Engineer: Which surface of the target does this binder cover? The target is acyl carrier protein from Curvibacter, possibly one domain of it: MNIEHQVQQILIDKFHVDRALIQPGATLQDLGLDSLSLMEFVFALEDAFTVRIPEERVESARERLTLEELCSIIREHVGQHSAA
The first baseline is a nanobody, numbered straight along its chain: QVQLVESGGGSVQAGGSLRLSCAASGSISSFNIVGWFRQAPGKEREGVAALDTADGNTYYANSVKGRFTVSLDNAKNTVYLQMNSLKPEDTALYYCAALRMWRLSSGRPQVRLYWGQGTQVTVSA

The two are predicted to dock like this:
Amino acid sequence: MNIEHQVQQILIDKFHVDRALIQPGATLQDLGLDSLSLMEFVFALEDAFTVRIPEERVESARERLTLEELCSIIREHVGQHSAA
Amino acid sequence: QVQLVESGGGSVQAGGSLRLSCAASGSISSFNIVGWFRQAPGKEREGVAALDTADGNTYYANSVKGRFTVSLDNAKNTVYLQMNSLKPEDTALYYCAALRMWRLSSGRPQVRLYWGQGTQVTVSA
């Protein structure tokens, strides 16, 4: 499963993000998503990958994540789900 | 564990108004975005409204623009959805939602979308 490719396809197909904006180092805000669309995007990813993200201790807040970082989070939890 | 608890749902005639509330157990200002989704019977859950906690900007689905207003009261740790000019197609289970992006002490990035249990809104013709 190529998570990066699937995430890119979701951005293009469901959120109509310009392909030129889709770069690993782009922040999620750089993709042109407003806050509602960003919440919808995260929801769509959780649904598409059936991921279970455990609650972890919050040490800082309101960070900005890159697309590459988001894909890394998904990959980590999809692997944990598959190993179960 | 963050908990989001919705209230304020109910039945109303078309053209009426309702105000939904969502109380958070943790500091709501620690979330990047707070907002509302809804799910009508037989439909996928969809975004309704969102508020960016850093700048206070609000965003709405096209179907609710001009009728719904999302707001945040930091002192009460509560998110609101004011719903005016309600239509039968607004009938749905409404969920409070919050998005948090953070980093662990190791520097590892984290993201989580939190959900309430939902409050039913029913709009009759």

Analyst: It covers a greasy patch with a charged rim. On the target, Leu38, Met39, Val42 and Phe43 line one helix, and Leu65 and Ile73 lie close by. Around them sit many acids, including Glu55, Glu56, Glu63 and Glu69, with Arg62 and Arg64 among them. The binder's third loop, CDR3, does most of the work. Its Leu99 and Leu113 pack on the helix, while Arg103 forms salt bridges with Glu63 and Glu69. Structures and outcomes here are all computed: each verdict is a predicted shift in binding, and nobody has measured it.

Engineer: First step, both changes in CDR3: aspartate in place of Ser106, which has no steady contact, and isoleucine in place of Val111, which packs on the target's Ile73. Do they weaken or strengthen binding?

Analyst: Neither; predicted binding holds steady, and the baseline stays as it was. Ile111 now reaches the target's Leu65 and Leu70 as well as Ile73, while Asp106 still touches nothing steadily. Elsewhere, Thr53 and Ser105 lose hydrogen bonds to Arg62 and Glu59, which may offset the extra greasy contact.

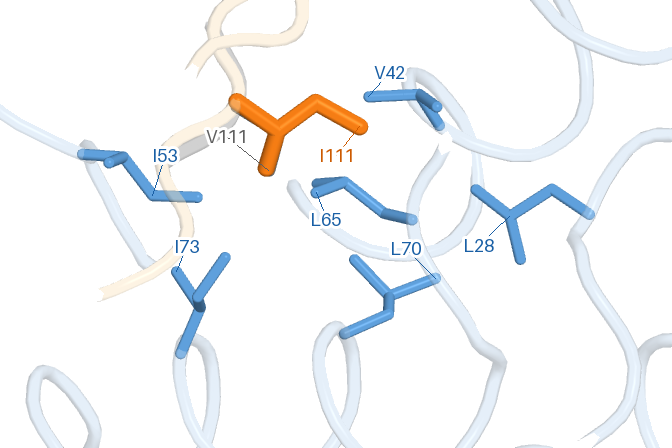
Isoleucine in place of Val111, with the old side chain gray, the new one orange and target residues including Leu65, Leu70 and Ile73 blue. In every panel, a dashed line is a polar contact in that particular model; only those that persist from model to model count as bonds in the text.

Engineer: Next, proline in place of Ser105, whose backbone hydrogen-bonds to the target's Glu59, and tyrosine in place of Pro109, which packs on Leu65, Glu69 and Ile73. Weaker or stronger?

Analyst: Weaker, by prediction, so neither change is kept. Tyr109 holds all its old contacts and adds a hydrogen bond to Glu69, but Pro105 has no steady contact. Backbone bonds from Thr53 and Met101 to Arg62 also go. Proline's limited ability to form backbone hydrogen bonds may contribute, though the two changes can't be separated.

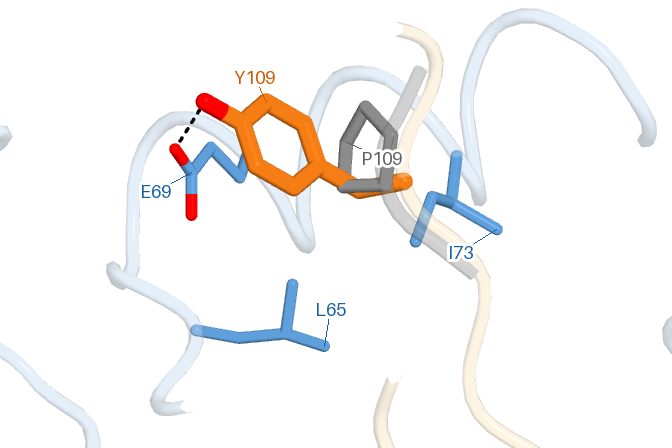
Tyrosine in place of Pro109, beside the target's Leu65, Glu69 and Ile73.

Engineer: Three CDR3 changes now: isoleucine in place of Met101, valine in place of Ser105, and isoleucine in place of Val111 again. Met101 pairs backbone to backbone with the target's Arg62 and Glu63 and packs on Leu65. Tell me if this compromises binding.

Analyst: Yes, binding is predicted to be compromised, and the baseline is unchanged. Ile101 loses both backbone bonds and rests only on Glu63. Val105 merely grazes Glu59, though Ile111 does gain Leu65. Hydrogen bonds from Asn32, Thr53 and Trp102 vanish too, so the likely cost is lost polar anchoring along the rim.

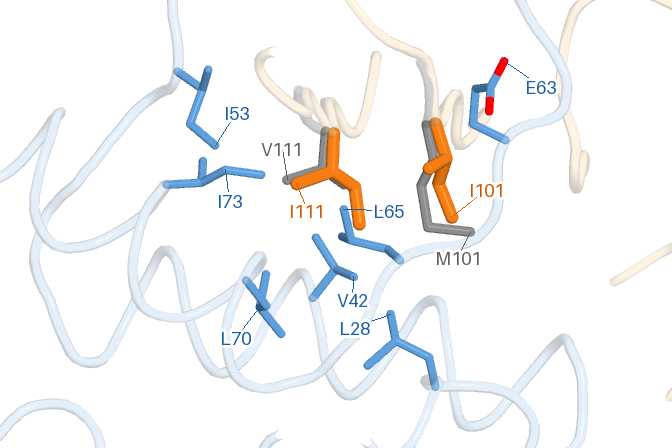
Isoleucine in place of Met101 and of Val111, with the target's Glu63, Leu65 and Ile73 among the residues drawn.

Engineer: This step puts tyrosine in place of Asn32 in CDR1, asparagine in place of Ala97 and isoleucine in place of Arg100, both in CDR3. Asn32 packs on the target's Arg62 and its side chain bonds to the backbone of Glu63. Ala97 grazes Met39, and Arg100 packs on Val58. Would that be a gain or a loss?

Analyst: A loss, and a large one in the predictions; all three are dropped. The model can't place the altered interface reliably, so there are no new contacts to read. The bulk of Tyr32 could be a problem where a small polar side chain fitted, but that is only a guess.

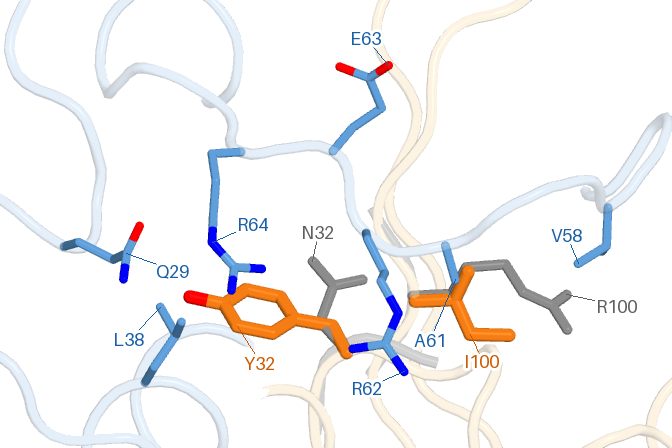
Tyrosine in place of Asn32 and isoleucine in place of Arg100, near target residues including Val58, Arg62 and Glu63.

Engineer: Back to the same baseline, with aspartate in place of Asn32, leucine in place of Val111 and lysine in place of Arg112. Arg112, late in CDR3, bonds to the backbone of the target's Ile53 and packs on Glu55. What's the likely effect?

Analyst: Likely no real change, on the predictions, so the baseline stands. Asp32 forms a salt bridge with Arg62, Leu111 packs on Val42 and Leu65 instead of Ile73, and Lys112 keeps both of the arginine's contacts. Lysine preserves the positive charge facing Glu55, which may be why that swap looks tolerable. Some contacts near Arg62 are lost in exchange.

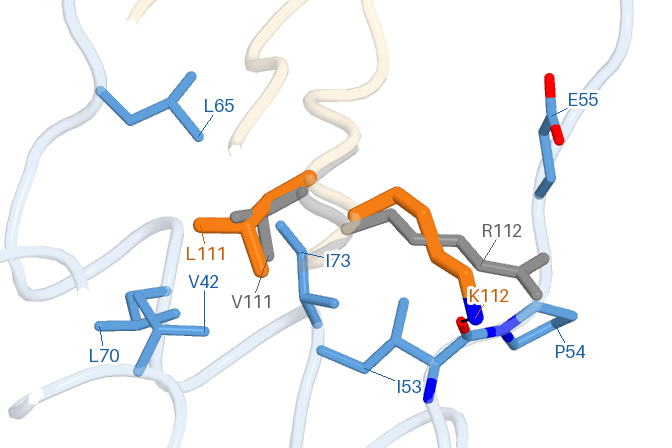
Leucine in place of Val111 and lysine in place of Arg112, near target residues including Val42, Ile53, Glu55 and Leu65.

Engineer: Now glycine in place of Asn57 in CDR2, which has no steady contact, isoleucine in place of Met101, and glycine in place of Gln110, which only brushes Glu56, Leu65 and Ile73 on the target. What consequence do they have?

Analyst: Binding is predicted to become much stronger, and all three changes enter the baseline. Ile101 keeps both backbone bonds this time and packs on Glu63, Arg64 and Leu65. Trp102 gains Glu56, Val111 gains Leu65 and Leu113 gains Met39, though three hydrogen bonds elsewhere are lost. Removing the Gln110 side chain may let CDR3 settle closer. Ile101 also featured in a weaker step, so it can't claim the credit alone.

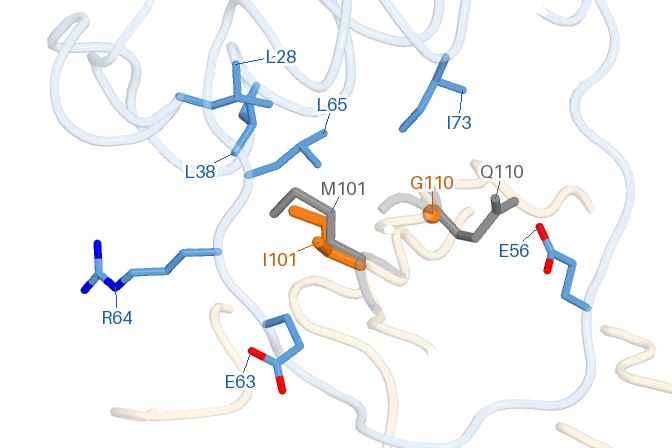
Isoleucine in place of Met101 and glycine in place of Gln110, with the target's Glu56, Glu63, Arg64, Leu65 and Ile73 among the residues drawn.

Engineer: On that new baseline, aspartate in place of Asn32, tyrosine in place of Trp102 and leucine in place of Val111. Trp102 packs on the target's Glu56 and Val58; Val111 packs on Leu65 and Ile73. Do these weaken or strengthen binding?

Analyst: They weaken it greatly, by prediction, and none is kept. Tyr102 holds Val58 but loses Glu56, Leu111 trades Ile73 for Val42, and Asp32 packs on Arg62 without a salt bridge. Ser29 and Ile101 lose their backbone bonds. Tyrosine's smaller ring may cover less here; the other two changes looked neutral earlier, but on a different baseline.

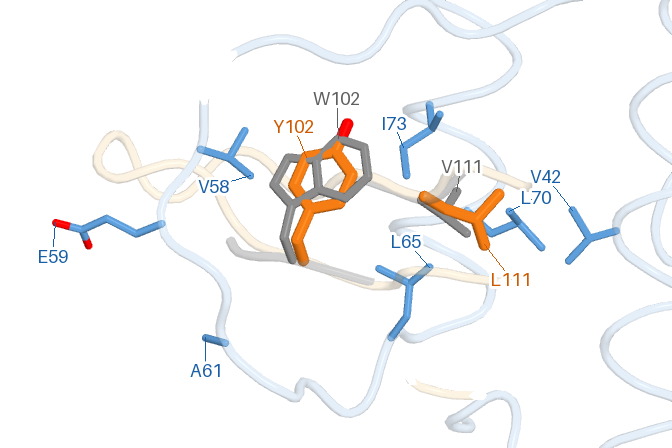
Tyrosine in place of Trp102 and leucine in place of Val111, near target residues including Val42, Val58, Leu65 and Ile73.

Engineer: Then valine in place of Ile33 in CDR1, which packs on the target's Ser35, Leu38 and Met39, with aspartate in place of Arg112. Weaker or stronger?

Analyst: Much weaker in the predictions, so the baseline holds. Val33 gives up Leu38, Asp112 only skims Ile53, and Val111 loses both Leu65 and Ile73. An acid at position 112 would probably be repelled by the target's Glu55, where arginine was attracted.

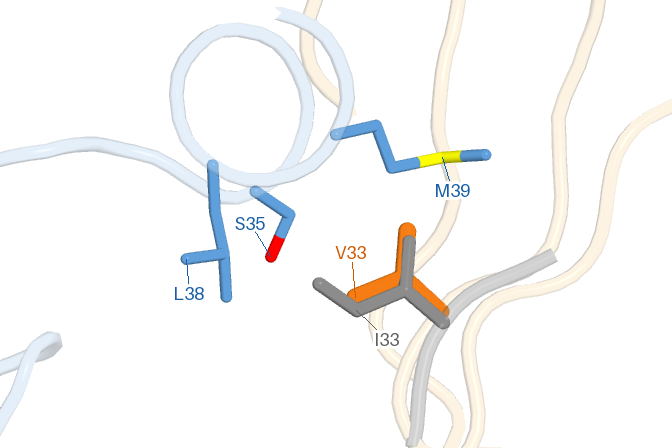
Valine in place of Ile33, beside the target's Ser35, Leu38 and Met39.

Engineer: Next come tryptophan in place of Ser29 in CDR1, leucine in place of Pro109 and methionine in place of Tyr114 at the end of CDR3. Ser29's backbone bonds to the target's Arg62, Pro109 packs on Leu65, Glu69 and Ile73, and Tyr114 packs on Glu55. Tell me if binding is compromised.

Analyst: Yes, severely, according to the model, and the changes are discarded. Trp29 keeps the backbone bond, but Leu109 loses Ile73 and Met114 touches nothing steadily. Asn32 loses both its contacts. Methionine lacks tyrosine's aromatic ring and hydroxyl, which may explain the lost hold on Glu55, but not necessarily the whole drop.

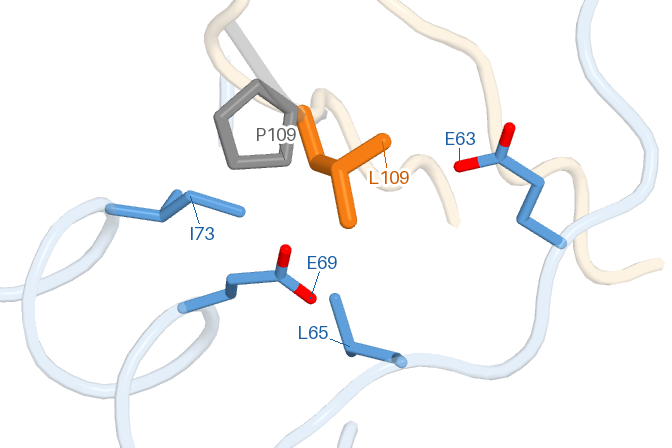
Leucine in place of Pro109, with the target's Glu63, Leu65, Glu69 and Ile73.

Engineer: Three more in CDR3: tyrosine in place of Ile101, serine in place of Trp102 and histidine in place of Leu113. Ile101 has its two backbone bonds and packs on Glu63, Arg64 and Leu65; Trp102 packs on Glu56 and Val58; Leu113 packs on Met39 and Phe43. A gain or a loss?

Analyst: A large loss is expected, and the baseline stays put. No reliable placement emerges, so the new contacts are unknown. One plausible factor is that histidine is more polar than leucine and suits the greasy helix less well.

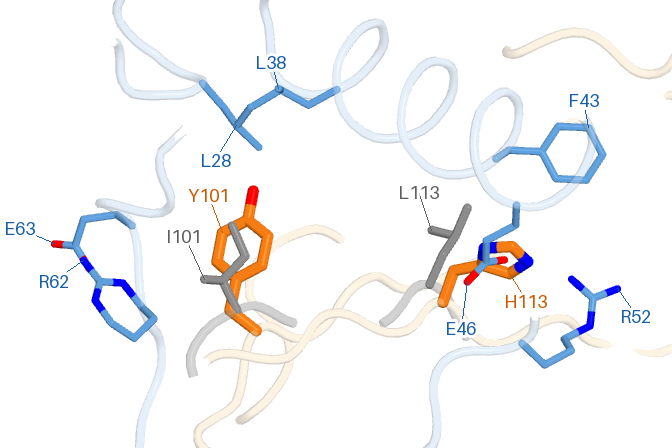
Tyrosine in place of Ile101 and histidine in place of Leu113, near target residues including Leu38, Phe43, Arg62 and Glu63.

Engineer: What about arginine in place of Tyr59 in CDR2, asparagine in place of Arg103 and isoleucine in place of Pro109? Tyr59 packs on the target's Asp34 and Ser35, and Arg103 has its salt bridges to Glu63 and Glu69. What's the likely effect?

Analyst: Likely a large loss in binding, by computation; nothing carries forward. Arg59 gains a salt bridge with Asp34, and Ile109 still packs on Glu69 and Ile73 but swaps Leu65 for Arg62. Asn103 hydrogen-bonds to Ser60 and Arg62, yet both salt bridges are gone. Asparagine has no charge to offer those acids, probably a serious cost.

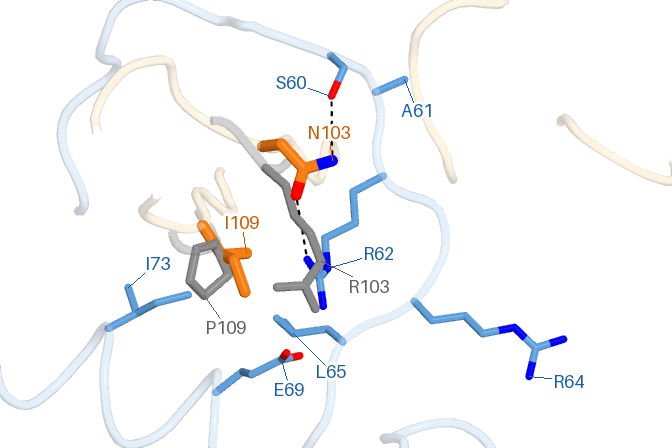
Asparagine in place of Arg103 and isoleucine in place of Pro109, with the target's Ser60, Arg62, Leu65, Glu69 and Ile73 among the residues drawn.

Engineer: Valine in place of Ile33 returns, now with isoleucine in place of Val111. Ile33 still packs on Ser35, Leu38 and Met39, and Val111 on Leu65 and Ile73. What consequence does the pair have?

Analyst: Binding is predicted to become stronger, and both changes join the baseline. Val33 keeps Ser35 and Met39 but not Leu38; Ile111 keeps both its partners. No other contact shifts, so the contacts don't explain the gain. Since Val33 is acceptable here, Asp112 looks the likelier culprit in the earlier step that paired them.

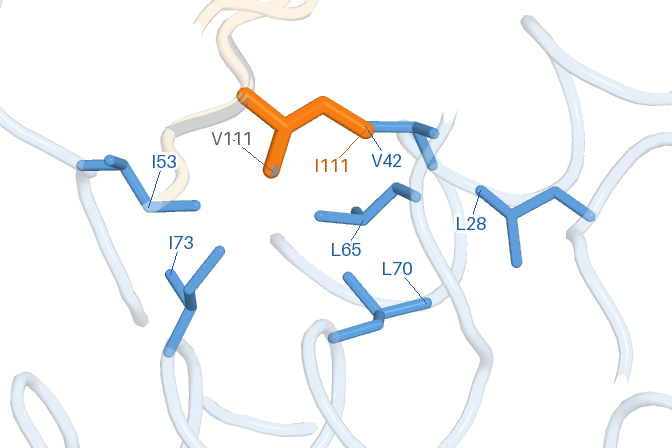
Isoleucine in place of Val111 on the later baseline, with the target's Val42, Leu65, Leu70 and Ile73 among the residues drawn.

Engineer: This step has lysine in place of Tyr59, histidine in place of Trp102 and valine in place of Leu104, which only grazes Glu56, Arg57 and Glu59 on the target. Do they weaken or strengthen binding?

Analyst: They strengthen it, on the predictions, and all three are carried forward. Lys59 keeps Asp34, His102 adds a hydrogen bond to Glu56 while still packing there and on Val58, and Val104 packs on Glu56. Arg112 also gains a salt bridge with Glu55, though Ser105 loses its bonds to Glu59. More polar and charged pairing with the acidic rim is a reasonable explanation, shared among the changes.

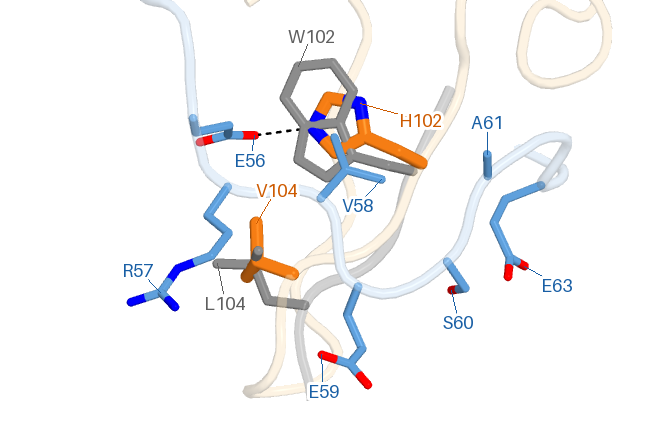
Histidine in place of Trp102 and valine in place of Leu104, near target residues including Glu56, Val58 and Glu59.

Engineer: Now glutamate in place of Ala54 in CDR2, lysine in place of Ser105 and leucine in place of Gly110. All three old residues only graze the target: Ala54 at Arg62, Ser105 at Glu59, Gly110 at Glu56 and Ile73. Weaker or stronger?

Analyst: Much weaker, the model predicts, so the baseline is kept. Glu54 skims Arg62 and Arg64, Lys105 packs on Glu59 and Leu110 packs on Glu56. Meanwhile His102 loses its contacts with Glu56, and Arg100 leaves Ala61. Leu110's added bulk may be displacing His102 from that glutamate.

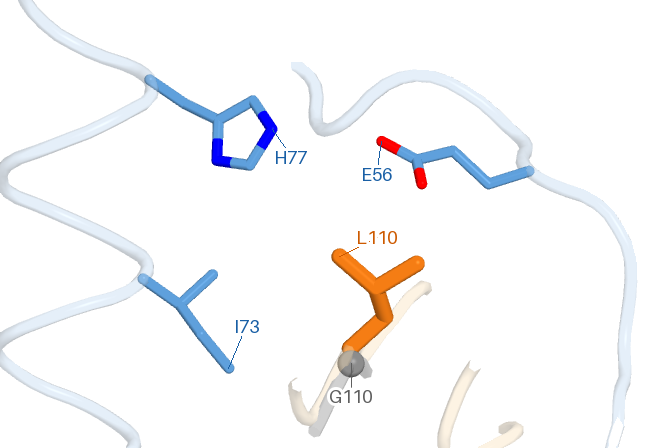
Leucine in place of Gly110, with the target's Glu56, Ile73 and His77.

Engineer: Lysine in place of Ile101 and phenylalanine in place of Leu113, which now packs on Met39, Val42 and Phe43. Tell me if that compromises binding.

Analyst: Yes, it is predicted to, plainly though not drastically, and neither is retained. Lys101 keeps the backbone bonds but packs only on Leu65. Phe113 holds all three greasy partners and adds a backbone bond to Arg52. Lysine's positive charge near the target's Arg62 and Arg64 is a likely drawback.

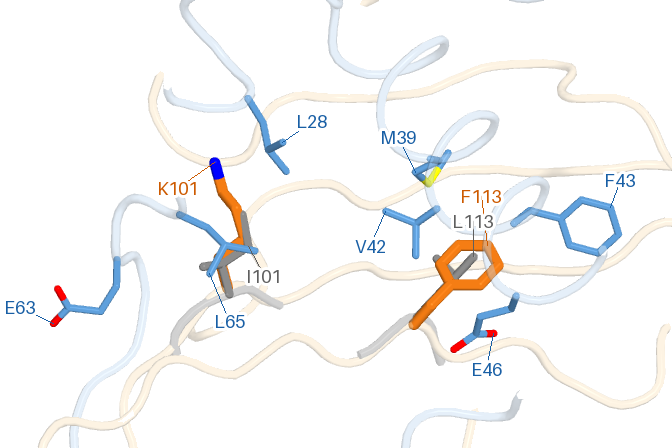
Lysine in place of Ile101 and phenylalanine in place of Leu113, near target residues including Met39, Val42, Phe43, Glu63 and Leu65.

Engineer: Aspartate in place of Ser29, asparagine in place of Arg100, which packs on the target's Ala61, and leucine in place of Gly110 once more. A gain or a loss?

Analyst: A large loss, by prediction, and the baseline doesn't move. Asp29 and Asn100 have no steady contacts, and Leu110 only brushes its neighbors. Ile101 loses its pairing with Arg62, outweighing new contacts from Arg108, Pro109 and Ile111. Asparagine is shorter than arginine, which may be why it no longer reaches Ala61.

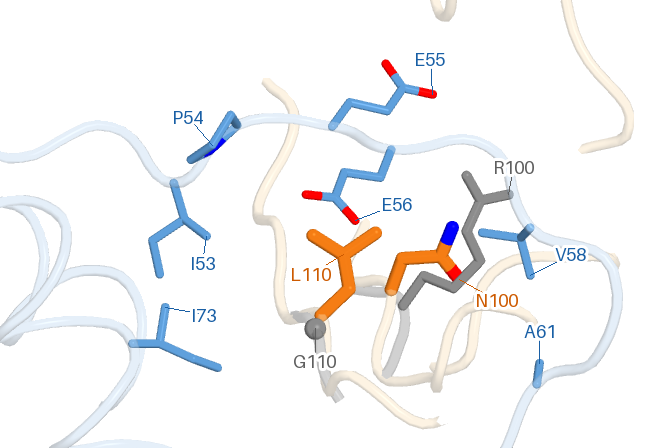
Leucine in place of Gly110 and asparagine in place of Arg100, with the target's Pro54, Glu56, Ala61 and Ile73 among the residues drawn.

Engineer: Tyrosine in place of Ser30 in CDR1, glycine in place of Ser105 and lysine in place of Arg108. Ser30 grazes the target's Ala61 and Arg62, Ser105 grazes Glu59, and Arg108 has a salt bridge with Glu56. What's the likely effect?

Analyst: Likely a large loss in binding, so these are dropped too. Tyr30 and Gly105 touch nothing steadily, while Lys108 bridges to Glu76 instead of Glu56. Asn32, Arg100 and Ile101 each lose a contact. Position 108 keeps its positive charge, so loss of charge there can't be the reason; the contacts don't single out a culprit.

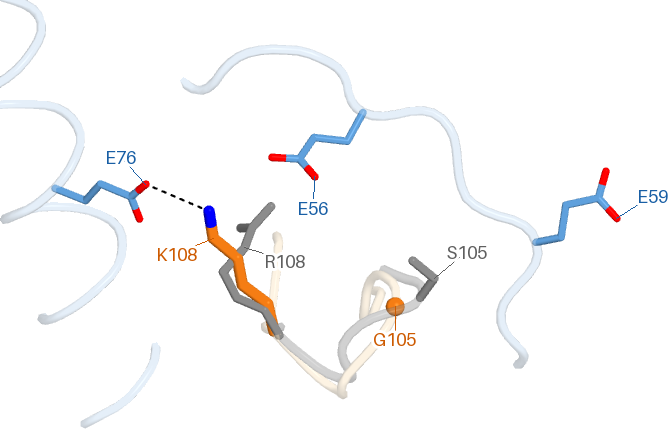
Lysine in place of Arg108 and glycine in place of Ser105, with the target's Glu56, Glu59 and Glu76.

Engineer: Which design comes out best, then?

Analyst: The baseline from the histidine step, predicted to bind far more strongly than the start. It carries Val33, Gly57, Lys59, Ile101, His102, Val104, Gly110 and Ile111: QVQLVESGGGSVQAGGSLRLSCAASGSISSFNVVGWFRQAPGKEREGVAALDTADGGTKYANSVKGRFTVSLDNAKNTVYLQMNSLKPEDTALYYCAALRIHRVSSGRPGIRLYWGQGTQVTVSA

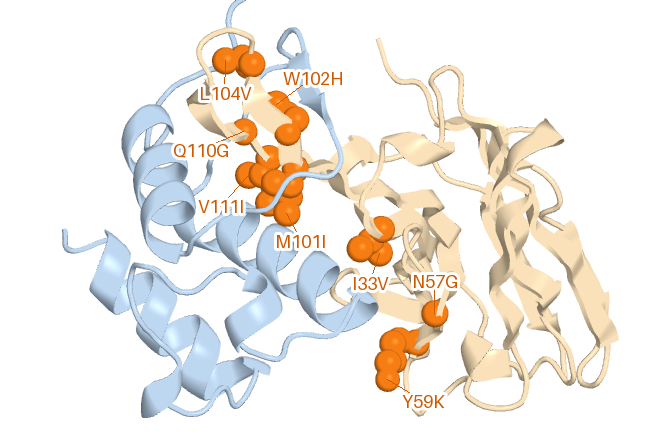
The whole final complex, with the target pale blue, the binder pale orange and the side chains that differ from the start shown as orange spheres.

Engineer: What does this target want from a binder?

Analyst: The predictions favor a greasy center with positive charge around it. Leu99 and Leu113 cover the target's helix, and Ile111 suits Leu65 and Ile73, though its benefit depended on its companions. At 101, isoleucine combines packing with backbone pairing; lysine and tyrosine there came with losses. Around the rim, Arg103 should stay charged for Glu63 and Glu69, position 112 should be positive for Glu55, and Lys59 suits Asp34. Histidine at 102 pairs well with Glu56.

The predictions also favor keeping Pro109, Ser105 and Arg100, since every replacement tried came in a losing step, and keeping position 110 small, since leucine lost twice. Avoid an acid at 112, and be wary of swapping Asn32. Changes always came in groups, so these are leanings, not proofs, and whether any of these designs really binds remains unknown.